The target is a DUF1311 domain-containing protein from Bacteroidota, possibly a single domain of it.

Target sequence: MKKNLLTVLLLLLSVGITQAQTREKAQTQDAETKEAINAFKTVDAELNAVFSKILTQYKSDTEFIKNVKEAQELWLKFRAAEVKAKFPDRTPGTYASGHTICVNDYLTELTVSRIVTLKIWLNGTYEGDICSGSVKIN

Starting antibody Fv, with the heavy and light chains each numbered sequentially: VH: QVQLQQSGPELEKPGASVKISCKASGYTFTSHAMNWVKQSHGKSLEWIGLIFPETGDTSYNQKFRGKATLTVDKSSSTAYMDLLSLTSEDSAVYFCARPRRVGQGLEYWGSGTPVTVSS VL: DIELTQSPAIMSASPGEKVTMTCSASSSVKFLHWYQQKSGTSPKRWIYDTSKLSSGVPGRFSGSGSGNSYSLTISSVEAEDDATYYCQQSDYTLATFGSGTKVEIK

The two are predicted to dock like this:
């Protein structure tokens, strides 16, 4: 009798501990989700700032401006398509609860990589670079 | 569990080249940029550059352009750094490191690869 | 390139003292982080994005600042805080480390 009561109490305690761990994990994942969304919003704003700087600095090169605008428009479509390819629409409940984290992390990585490419025009190149193209000479 | 396993110590002559490796595990290798950091004996840290494994794009500290070359092998989840035309000033411990997320600094670090260039 | 100047280069403190170290940038930075490094080990991310503590970092550590002026404060130092602390600025594609502040605990 006394041993069976102790076993029941230990089982009730273990259930309570498991429920507390589940709630803490859900709250931590919610914070991670907000961080992932904010990281993408911030890097996307930086992409727009970098692109605007290029348009300002190169405004006298009208052919480059026309072509870089078209390139950026296509790249934005490419980014959206890459996300759809990696995370296609599925039946509700197919993706884990951390799905939004993964989507925003992928968007962030693609976007930072594009910033690196666009910064070629802000950084410029050296005089005599035969591959300079439209890139300004420092 | 994220782990960055670096290759062992290197001893080289001036003028030689060395290639050091950083094998990643515990995450999707192509999802995060890999950074490289130099620490000369008893001195501060220097950021060398980063590489995006998915695209192969690199960004370098200007000081290390022409000295360091960053590459990846996606199939083995391994990042590499080549140091060219070694001098005694290249003697250092070299770390690979990656962020958890952009804007959050370098959360995960390798144990470092010592490179010694003897004159 | 943005240069980071850390002050002081070396400091001594007794357990229980409050210490503050600074990181000054040559221009405004996007992100500012702090790393703790003990002799013979890899750096550990300590404080990120100005004031956020990494997991496992004691609450006696705090970070503050904006623009080009940042600080790390230890409200009451303990023996385990004996280390070198590096600041780092980053944007999305570049980074720079400061020269470090060595904290020696008596």
């Amino acid at each position: 009798m006394k041993k069976n009561l102790l076993t029941v109490l230990l089982l009730l305690l273990s259930v309570g501990i498991t429920q507390a761990q589940t709630r803490e994990k859900a709250q931590t994942q919610d914070a991670e989700t907000k961080e992932a969304i904010n990281a993408f919003k911030t890097v996307d704003a930086e992409l727009n700032a970098v692109f605007s700087k290029i348009l300002t600095q190169y405004k006298s090169d009208t052919e480059f401006i026309k072509n870089v605008k078209e390139a950026q428009e296509l790249w934005l479509k490419f980014r959206a398509a890459e996300v759809k390819a990696k995370f296609p629409d599925r039946t509700p409940g197919t993706y884990a609860s951390g799905h939004t984290i993964c989507v925003n992390d992928y968007l962030t990585e693609l976007t930072v990589s594009r910033i690196v490419t666009l910064k070629i025009w802000l950084n410029g190149t050296y005089e005599g670079d035969i591959c300079s193209g439209s890139v300004k000479i420092n | 569990q994220v782990q960055l396993q670096q290759s062992g110590p290197e001893l080289e002559k001036p003028g030689a080249s060395v290639k050091i490796s950083c094998k990643a595990s515990g995450y999707t290798f192509t999802s995060h940029a890999m950074n490289w950091v130099k620490q000369s004996h008893g001195k501060s840290l220097e950021w060398i550059g980063l590489i995006f494994p998915e695209t192969g794009d690199t960004s370098y500290n200007q000081k290390f352009r022409g000295k360091a070359t960053l590459t990846v092998d996606k199939s083995s989840s391994t990042a590499y750094m080549d140091l060219l035309s070694l001098t005694s000033e290249d003697s250092a411990v070299y770390f690979c490191a990656r962020p958890r997320r952009v804007g959050q600094g370098l959360e995960y670090w390798g144990s470092g690869t010592p490179v010694t260039v003897s004159s | 390139d943005i240069e980071l100047t850390q002050s002081p280069a070396i400091m001594s403190a007794s357990p229980g003292e409050k210490v503050t170290m600074t990181c000054s940038a040559s221009s405004s930075v996007k992100f500012l982080h702090w790393y703790q490094q003990k002799s013979g080990t890899s750096p550990k991310r300590w404080i990120y994005d100005t004031s956020k503590l990494s997991s496992g970092v004691p609450g006696r550590f705090s970070g503050s600042g904006s623009g080009n002026s940042y600080s790390l404060t230890i409200s009451s130092v303990e023996a385990e805080d004996d280390a070198t602390y590096y600041c780092q600025q980053s944007d999305y594609t570049l980074a720079t480390f400061g020269s470090g502040t060595k904290v020696e605990i008596k």

All structures and changes in binding described here were computed, not measured.

## Trial 1: Heavy Gln104Tyr

The starting design served as the first reference, the design to beat. Heavy Gln104Tyr replaced a CDR-H3 glutamine that hydrogen-bonded to target Glu35. The variant was predicted to be about on par with the reference, which stayed.

The tyrosine packed against Glu35 instead, and heavy Arg100 moved its salt bridge from target Glu32 to Glu35. Trading a hydrogen bond for packing apparently came out even.

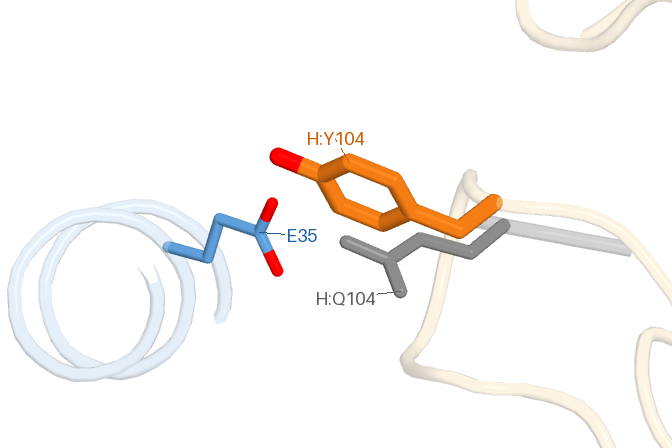
Heavy Gln104Tyr beside target Glu35, with the old side chain in gray, the new one in orange and the target in blue. The close-ups each come from a single predicted structure, whose polar contacts are dashed; a bond that most other predictions lack is treated as absent in the text.

## Trial 2: Heavy Phe52Trp

Heavy Phe52Trp enlarged a CDR-H2 ring that rested on target Val112, Ser113 and Val116. With this edit applied, predicted binding was reduced, and the edit was dropped.

The variant could not be placed reliably on the target. Tryptophan may have been too bulky to sit against this stretch of helix.

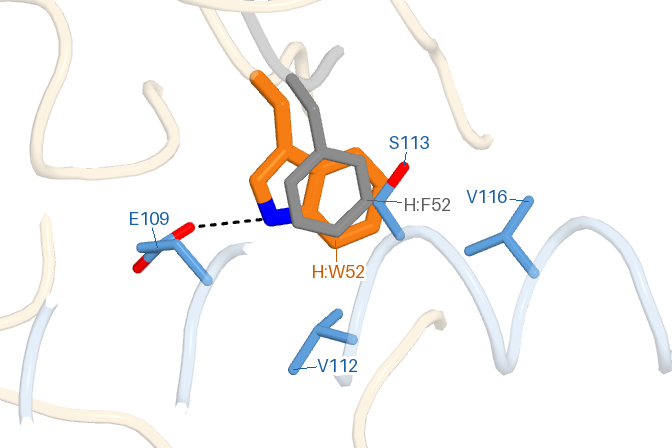
Heavy Phe52Trp with target Glu109, Val112, Ser113 and Val116.

## Trial 3: Heavy Arg101Tyr/Val102Pro

Heavy Arg101Tyr/Val102Pro changed neighbors in CDR-H3. The arginine formed salt bridges with target Glu32, Glu35 and Asp105 and lay against Ala36 and Ala39, while the valine touched target Thr108 and Val112. Predicted affinity stood roughly level with that of the reference, so neither edit was kept.

The tyrosine packed on target Glu35, Ala36 and Ala39, and the proline retained the valine's partners. Heavy Glu54 also reached target Tyr106. The new contacts may have offset the lost salt bridges.

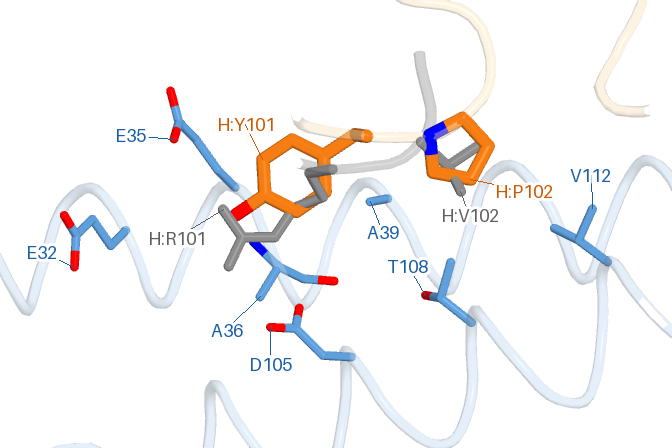
Heavy Arg101Tyr/Val102Pro with target Glu32, Glu35, Ala36, Ala39, Asp105, Thr108 and Val112.

## Trial 4: Heavy Glu54Val

Heavy Glu54Val replaced a CDR-H2 glutamate that had no consistent partner on the target. The predicted effect was stronger binding, and the variant became the reference.

The valine packed against target Tyr106 and Leu110, and heavy Thr55 settled against target Ser113. A small hydrophobic side chain probably suited this patch better than a carboxylate, which is costly to strip of water and could be repelled by nearby target Glu109.

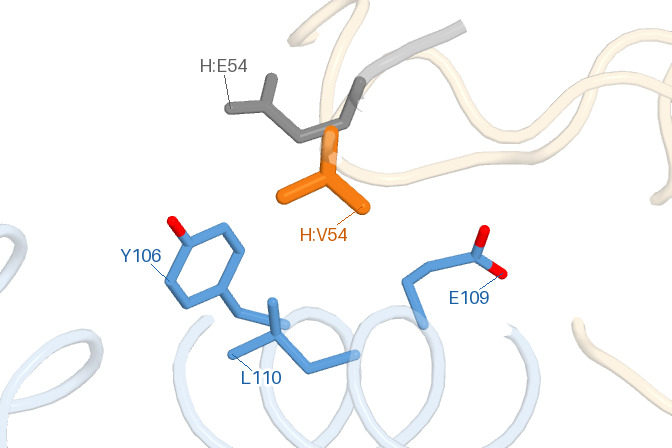
Heavy Glu54Val with target Tyr106, Glu109 and Leu110.

## Trial 5: Heavy Phe52Gly

Heavy Phe52Gly removed the side chain lying on target Val112, Ser113 and Val116. Carrying this edit, the binder was predicted to hold the target far more loosely, and the reference stood.

No dependable structure of the complex emerged. Glycine probably left a gap at the interface and may also have made the loop more flexible.

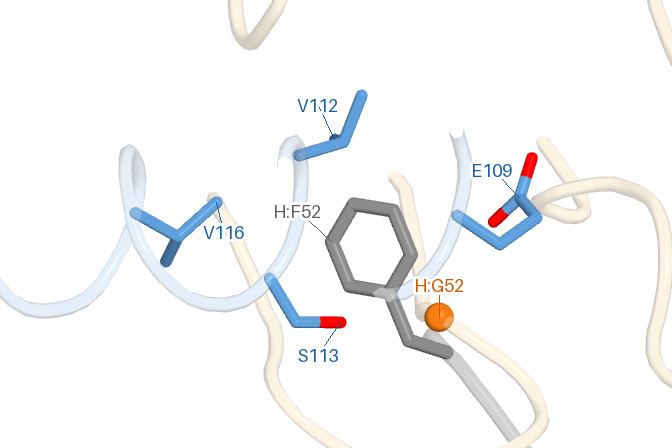
Heavy Phe52Gly with target Glu109, Val112, Ser113 and Val116.

## Trial 6: Heavy Ala33Val/Arg101Tyr

Heavy Ala33Val/Arg101Tyr altered a CDR-H1 alanine that made a backbone hydrogen bond to target Glu109, along with the arginine bridging target Glu32, Glu35 and Asp105. This binder was expected to bind far less avidly than the reference and was discarded.

Its position on the target was uncertain. Heavy Tyr101 had been tolerated in trial 3, so the branched valine may have crowded the backbone contact. However, that earlier variant also carried heavy Pro102, and neither edit was tested alone.

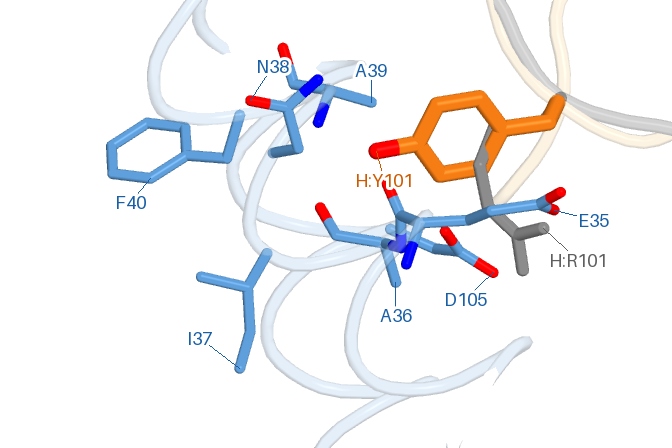
Heavy Arg101Tyr, laid onto the earlier design's pose, with target Glu35, Ala36, Ile37, Asn38, Ala39, Phe40 and Asp105.

## Trial 7: Heavy Ser59Met/light Thr93Ile

Heavy Ser59Met/light Thr93Ile changed residues in CDR-H2 and CDR-L3 that both touched target Val116. The threonine also hydrogen-bonded to target Lys119. The variant was predicted to be a looser binder than the reference and was set aside.

The modelled complex was too uncertain to show contacts. Isoleucine lacks the hydroxyl that could bond to the lysine, and methionine needs more room than serine, so either could have contributed.

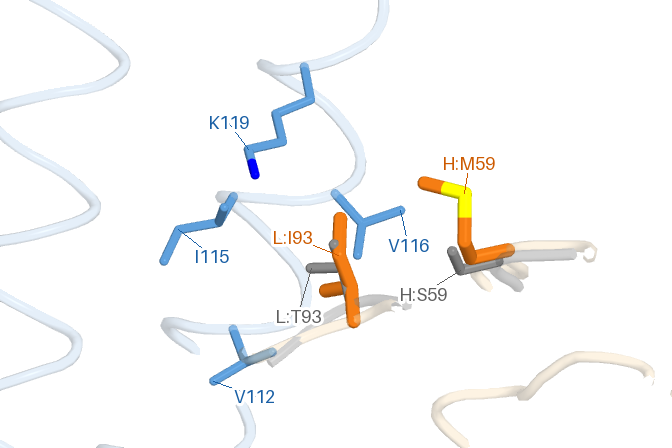
Light Thr93Ile and heavy Ser59Met with target Val112, Ile115, Val116 and Lys119.

## Trial 8: Light Lys30Ser/Tyr92Ala

Light Lys30Ser/Tyr92Ala shortened a CDR-L1 lysine that only grazed target Glu46 in the reference, and a CDR-L3 tyrosine that lay against target Val43, Glu46 and Val112. With both edits applied, computed binding was greatly reduced, and neither was retained.

There was no trustworthy binding arrangement to inspect. Alanine probably could not cover the target's valines, though the lost positive charge could also have mattered.

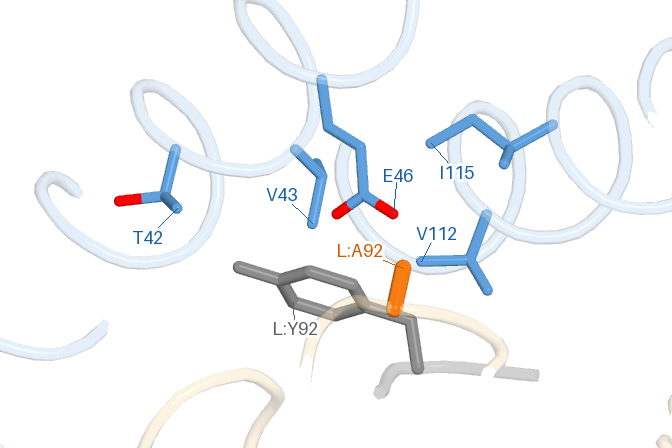
Light Tyr92Ala with target Thr42, Val43, Glu46, Val112 and Ile115.

## Trial 9: Light Lys30Ser

Light Lys30Ser was next made alone, removing the lysine's marginal contact with target Glu46. Predicted affinity fell below that of the reference, so the lysine stayed.

Again the complex could not be modelled with confidence. The lysine had formed a salt bridge with Glu46 in the starting design, and its charge may have helped even at a distance. The larger drop in trial 8 suggested that light Tyr92Ala had carried a cost of its own.

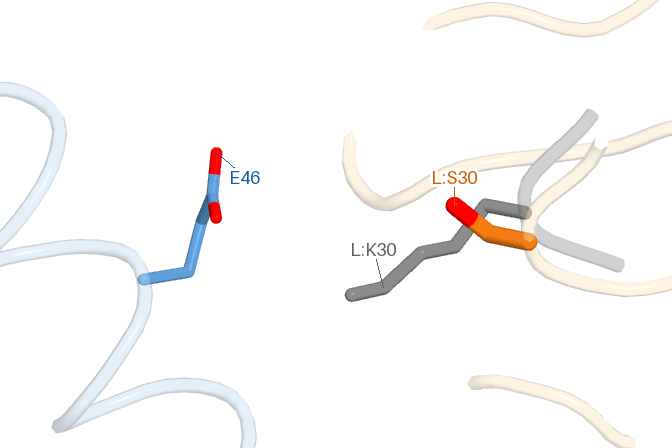
Light Lys30Ser beside target Glu46.

## Trial 10: Heavy Gln104Asn

Heavy Gln104Asn shortened the amide side chain that hydrogen-bonded to target Glu35. Binding was predicted to become neither appreciably stronger nor weaker, and the reference was unchanged.

Asparagine kept the hydrogen bond, although light Tyr92 lost contact with target Val112. Together with trial 1, this suggested that heavy position 104 accepted several ways of meeting Glu35.

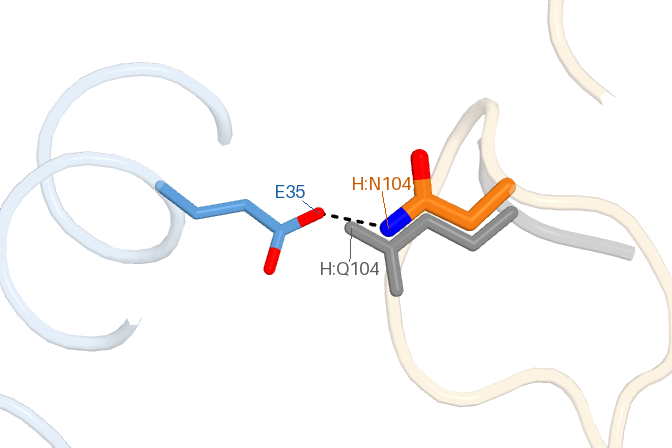
Heavy Gln104Asn beside target Glu35.

## Trial 11: Light Asp91Gly

Light Asp91Gly removed a CDR-L3 aspartate that formed a salt bridge with target Lys119. In this form the binder was modelled as gripping the target more loosely, and the edit was rejected.

Glycine made no lasting contact. Light Thr93 also lost its hydrogen bond to Lys119, and heavy Thr55 its packing on target Ser113. The aspartate probably both attracted the lysine and held it in place for the threonine.

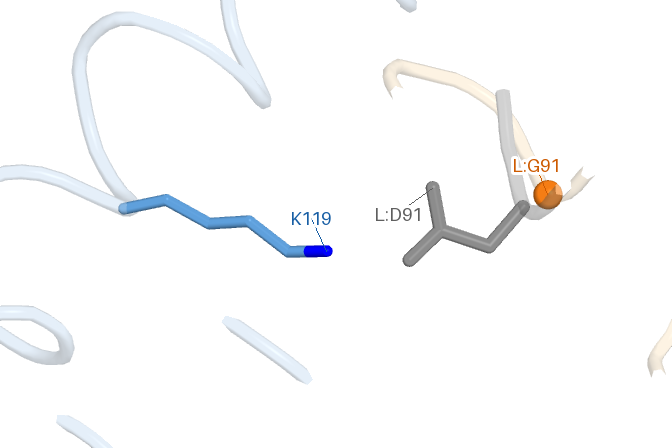
Light Asp91Gly beside target Lys119.

## Trial 12: Heavy Thr28Tyr

Heavy Thr28Tyr enlarged a CDR-H1 residue that just brushed target Lys86. The variant was expected to bind about as avidly as the reference and was not carried forward.

The tyrosine reached target Cys102, heavy Val102 picked up target Val43, and light Tyr92 shifted from target Val112 toward Thr42. The added contacts brought no clear predicted benefit, perhaps because heavy position 28 lay at the rim of the interface.

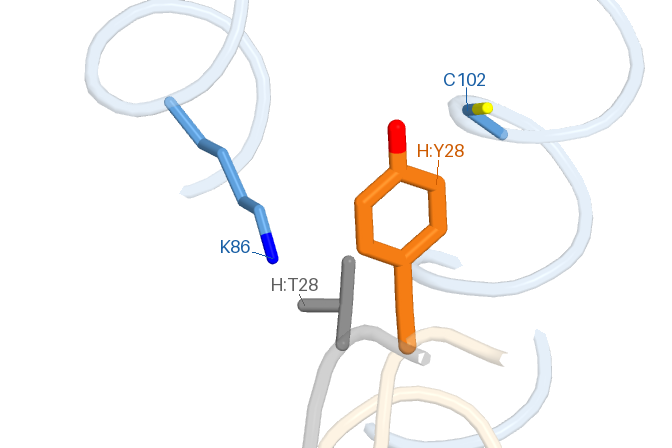
Heavy Thr28Tyr with target Lys86 and Cys102.

## Trial 13: Heavy Phe52Leu

Heavy Phe52Leu exchanged the ring on target Val112, Ser113 and Val116 for a branched aliphatic side chain. The variant was predicted to be tighter than the reference and took its place, with heavy Val54 retained.

Leucine kept target Val112 and Ser113 but gave up Val116. Heavy Arg100 switched from target Glu32 to Glu35, heavy Val102 gained target Ala39, and light Tyr92 lost target Val112. Given the results with tryptophan and glycine, a medium-sized hydrophobic residue probably filled the space without crowding it.

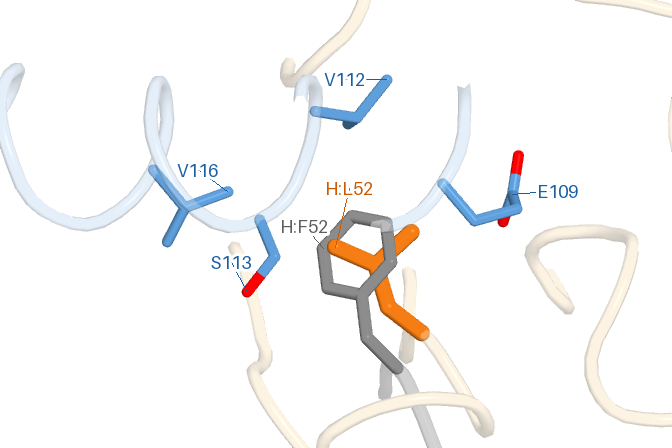
Heavy Phe52Leu with target Glu109, Val112, Ser113 and Val116.

## Trial 14: Heavy Thr55Asn

Heavy Thr55Asn replaced a CDR-H2 threonine that both hydrogen-bonded to target Ser113 and packed against it. With this edit, modelled binding was reduced, so the threonine remained.

Asparagine preserved the hydrogen bond but not the packing. Threonine's compact shape and methyl group probably supplied a close fit that the amide could not.

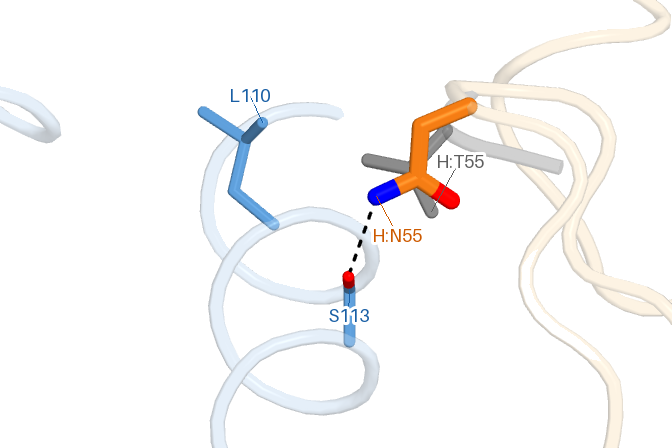
Heavy Thr55Asn with target Leu110 and Ser113.

## Trial 15: Heavy Leu52Tyr

Heavy Leu52Tyr put a ring in place of the leucine touching target Val112 and Ser113. Computed affinity stood far below that of the reference, and leucine was kept.

No reliable placement was found. Like tryptophan, tyrosine may have been too large, and its hydroxyl may have been buried without a partner.

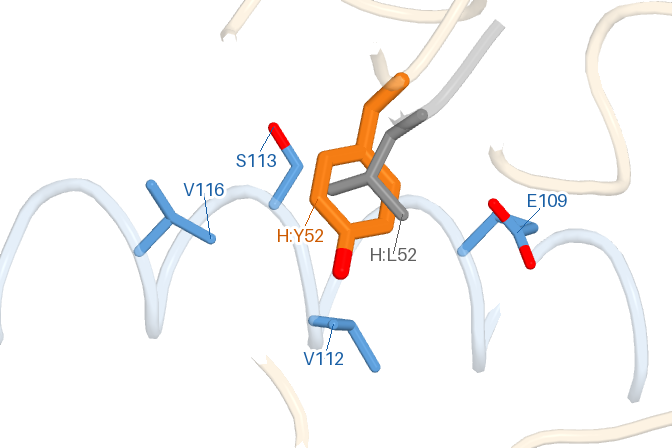
Heavy Leu52Tyr with target Glu109, Val112, Ser113 and Val116.

## Trial 16: Heavy Gln104Tyr/light Tyr92Ile

Heavy Gln104Tyr/light Tyr92Ile replaced a glutamine that by now scarcely reached target Glu35, and a tyrosine resting on target Thr42, Val43 and Glu46. The predicted effect was much stronger binding, and this variant became the reference.

Heavy Tyr104 packed on target Glu35 and hydrogen-bonded to Asn38. Light Ile92 contacted target Val43, Glu46 and Val112, while light Phe31 took over Thr42. Heavy Val102 moved from target Ala39 and Thr108 to Val43.

Isoleucine may have fitted the target's valines better than the ring had. Heavy Gln104Tyr had made little difference in trial 1, but that was on a different background and light Tyr92Ile was never tried alone, so the credit belonged to the pair.

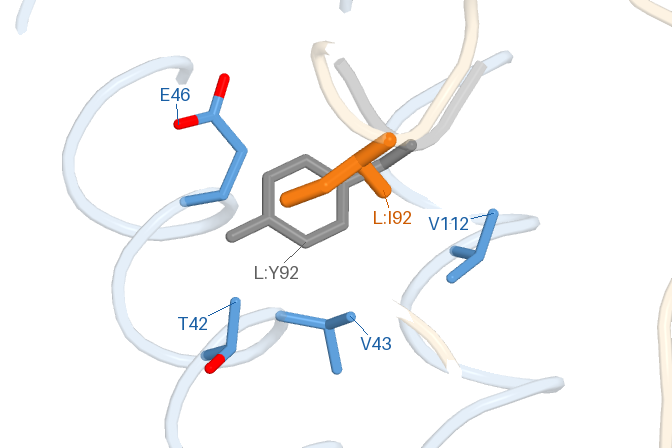
Light Tyr92Ile with target Thr42, Val43, Glu46 and Val112.

## What the predictions favored

The best design carried heavy Phe52Leu/Glu54Val/Gln104Tyr and light Tyr92Ile. Its interface was modelled with confidence, and it was predicted to bind far more tightly than the starting design.

Final sequence: VH: QVQLQQSGPELEKPGASVKISCKASGYTFTSHAMNWVKQSHGKSLEWIGLILPVTGDTSYNQKFRGKATLTVDKSSSTAYMDLLSLTSEDSAVYFCARPRRVGYGLEYWGSGTPVTVSS VL: DIELTQSPAIMSASPGEKVTMTCSASSSVKFLHWYQQKSGTSPKRWIYDTSKLSSGVPGRFSGSGSGNSYSLTISSVEAEDDATYYCQQSDITLATFGSGTKVEIK

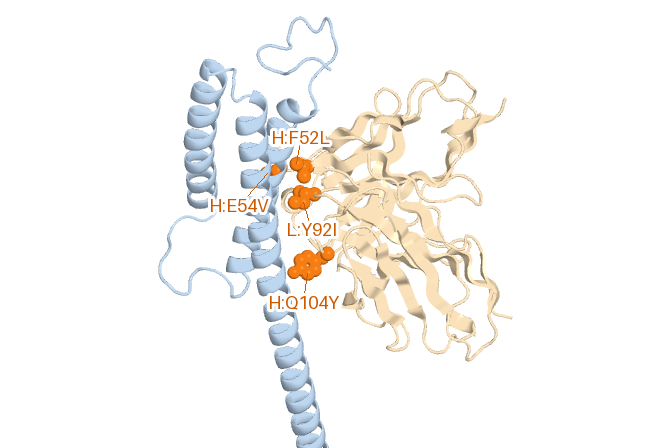
The final complex, with the target in pale blue, the binder in pale orange and the side chains changed from the start as orange spheres.

Against this helical surface, the predictions favored compact hydrophobic side chains: heavy Leu52 on target Val112 and Ser113, and heavy Val54 by target Tyr106. They also favored light Ile92 on target Val43 and Val112, in combination with heavy Tyr104 at target Glu35 and Asn38.

Polar contacts surrounded that packing. Light Lys30 and Asp91 were worth keeping as charged partners for target Glu46 and Lys119, and heavy Thr55 as a snug hydrogen-bonding partner for target Ser113. Heavy Asp57 also bonded to Ser113 but was never varied. Heavy Arg100 and Arg101 met the target's acidic patch of Glu32, Glu35 and Asp105, although tyrosine at heavy 101 was tolerated alongside heavy Pro102.

The predictions argued against tryptophan, tyrosine or glycine at heavy 52, asparagine at heavy 55, and removing the charge at light 30 or 91. Alanine at light 92 was probably unfavorable too. Enlarging heavy 33, heavy 59 or light 93 called for caution, though each was tried only in a pair. Overall, side chains of the right size and chemistry did more for predicted binding than added bulk alone.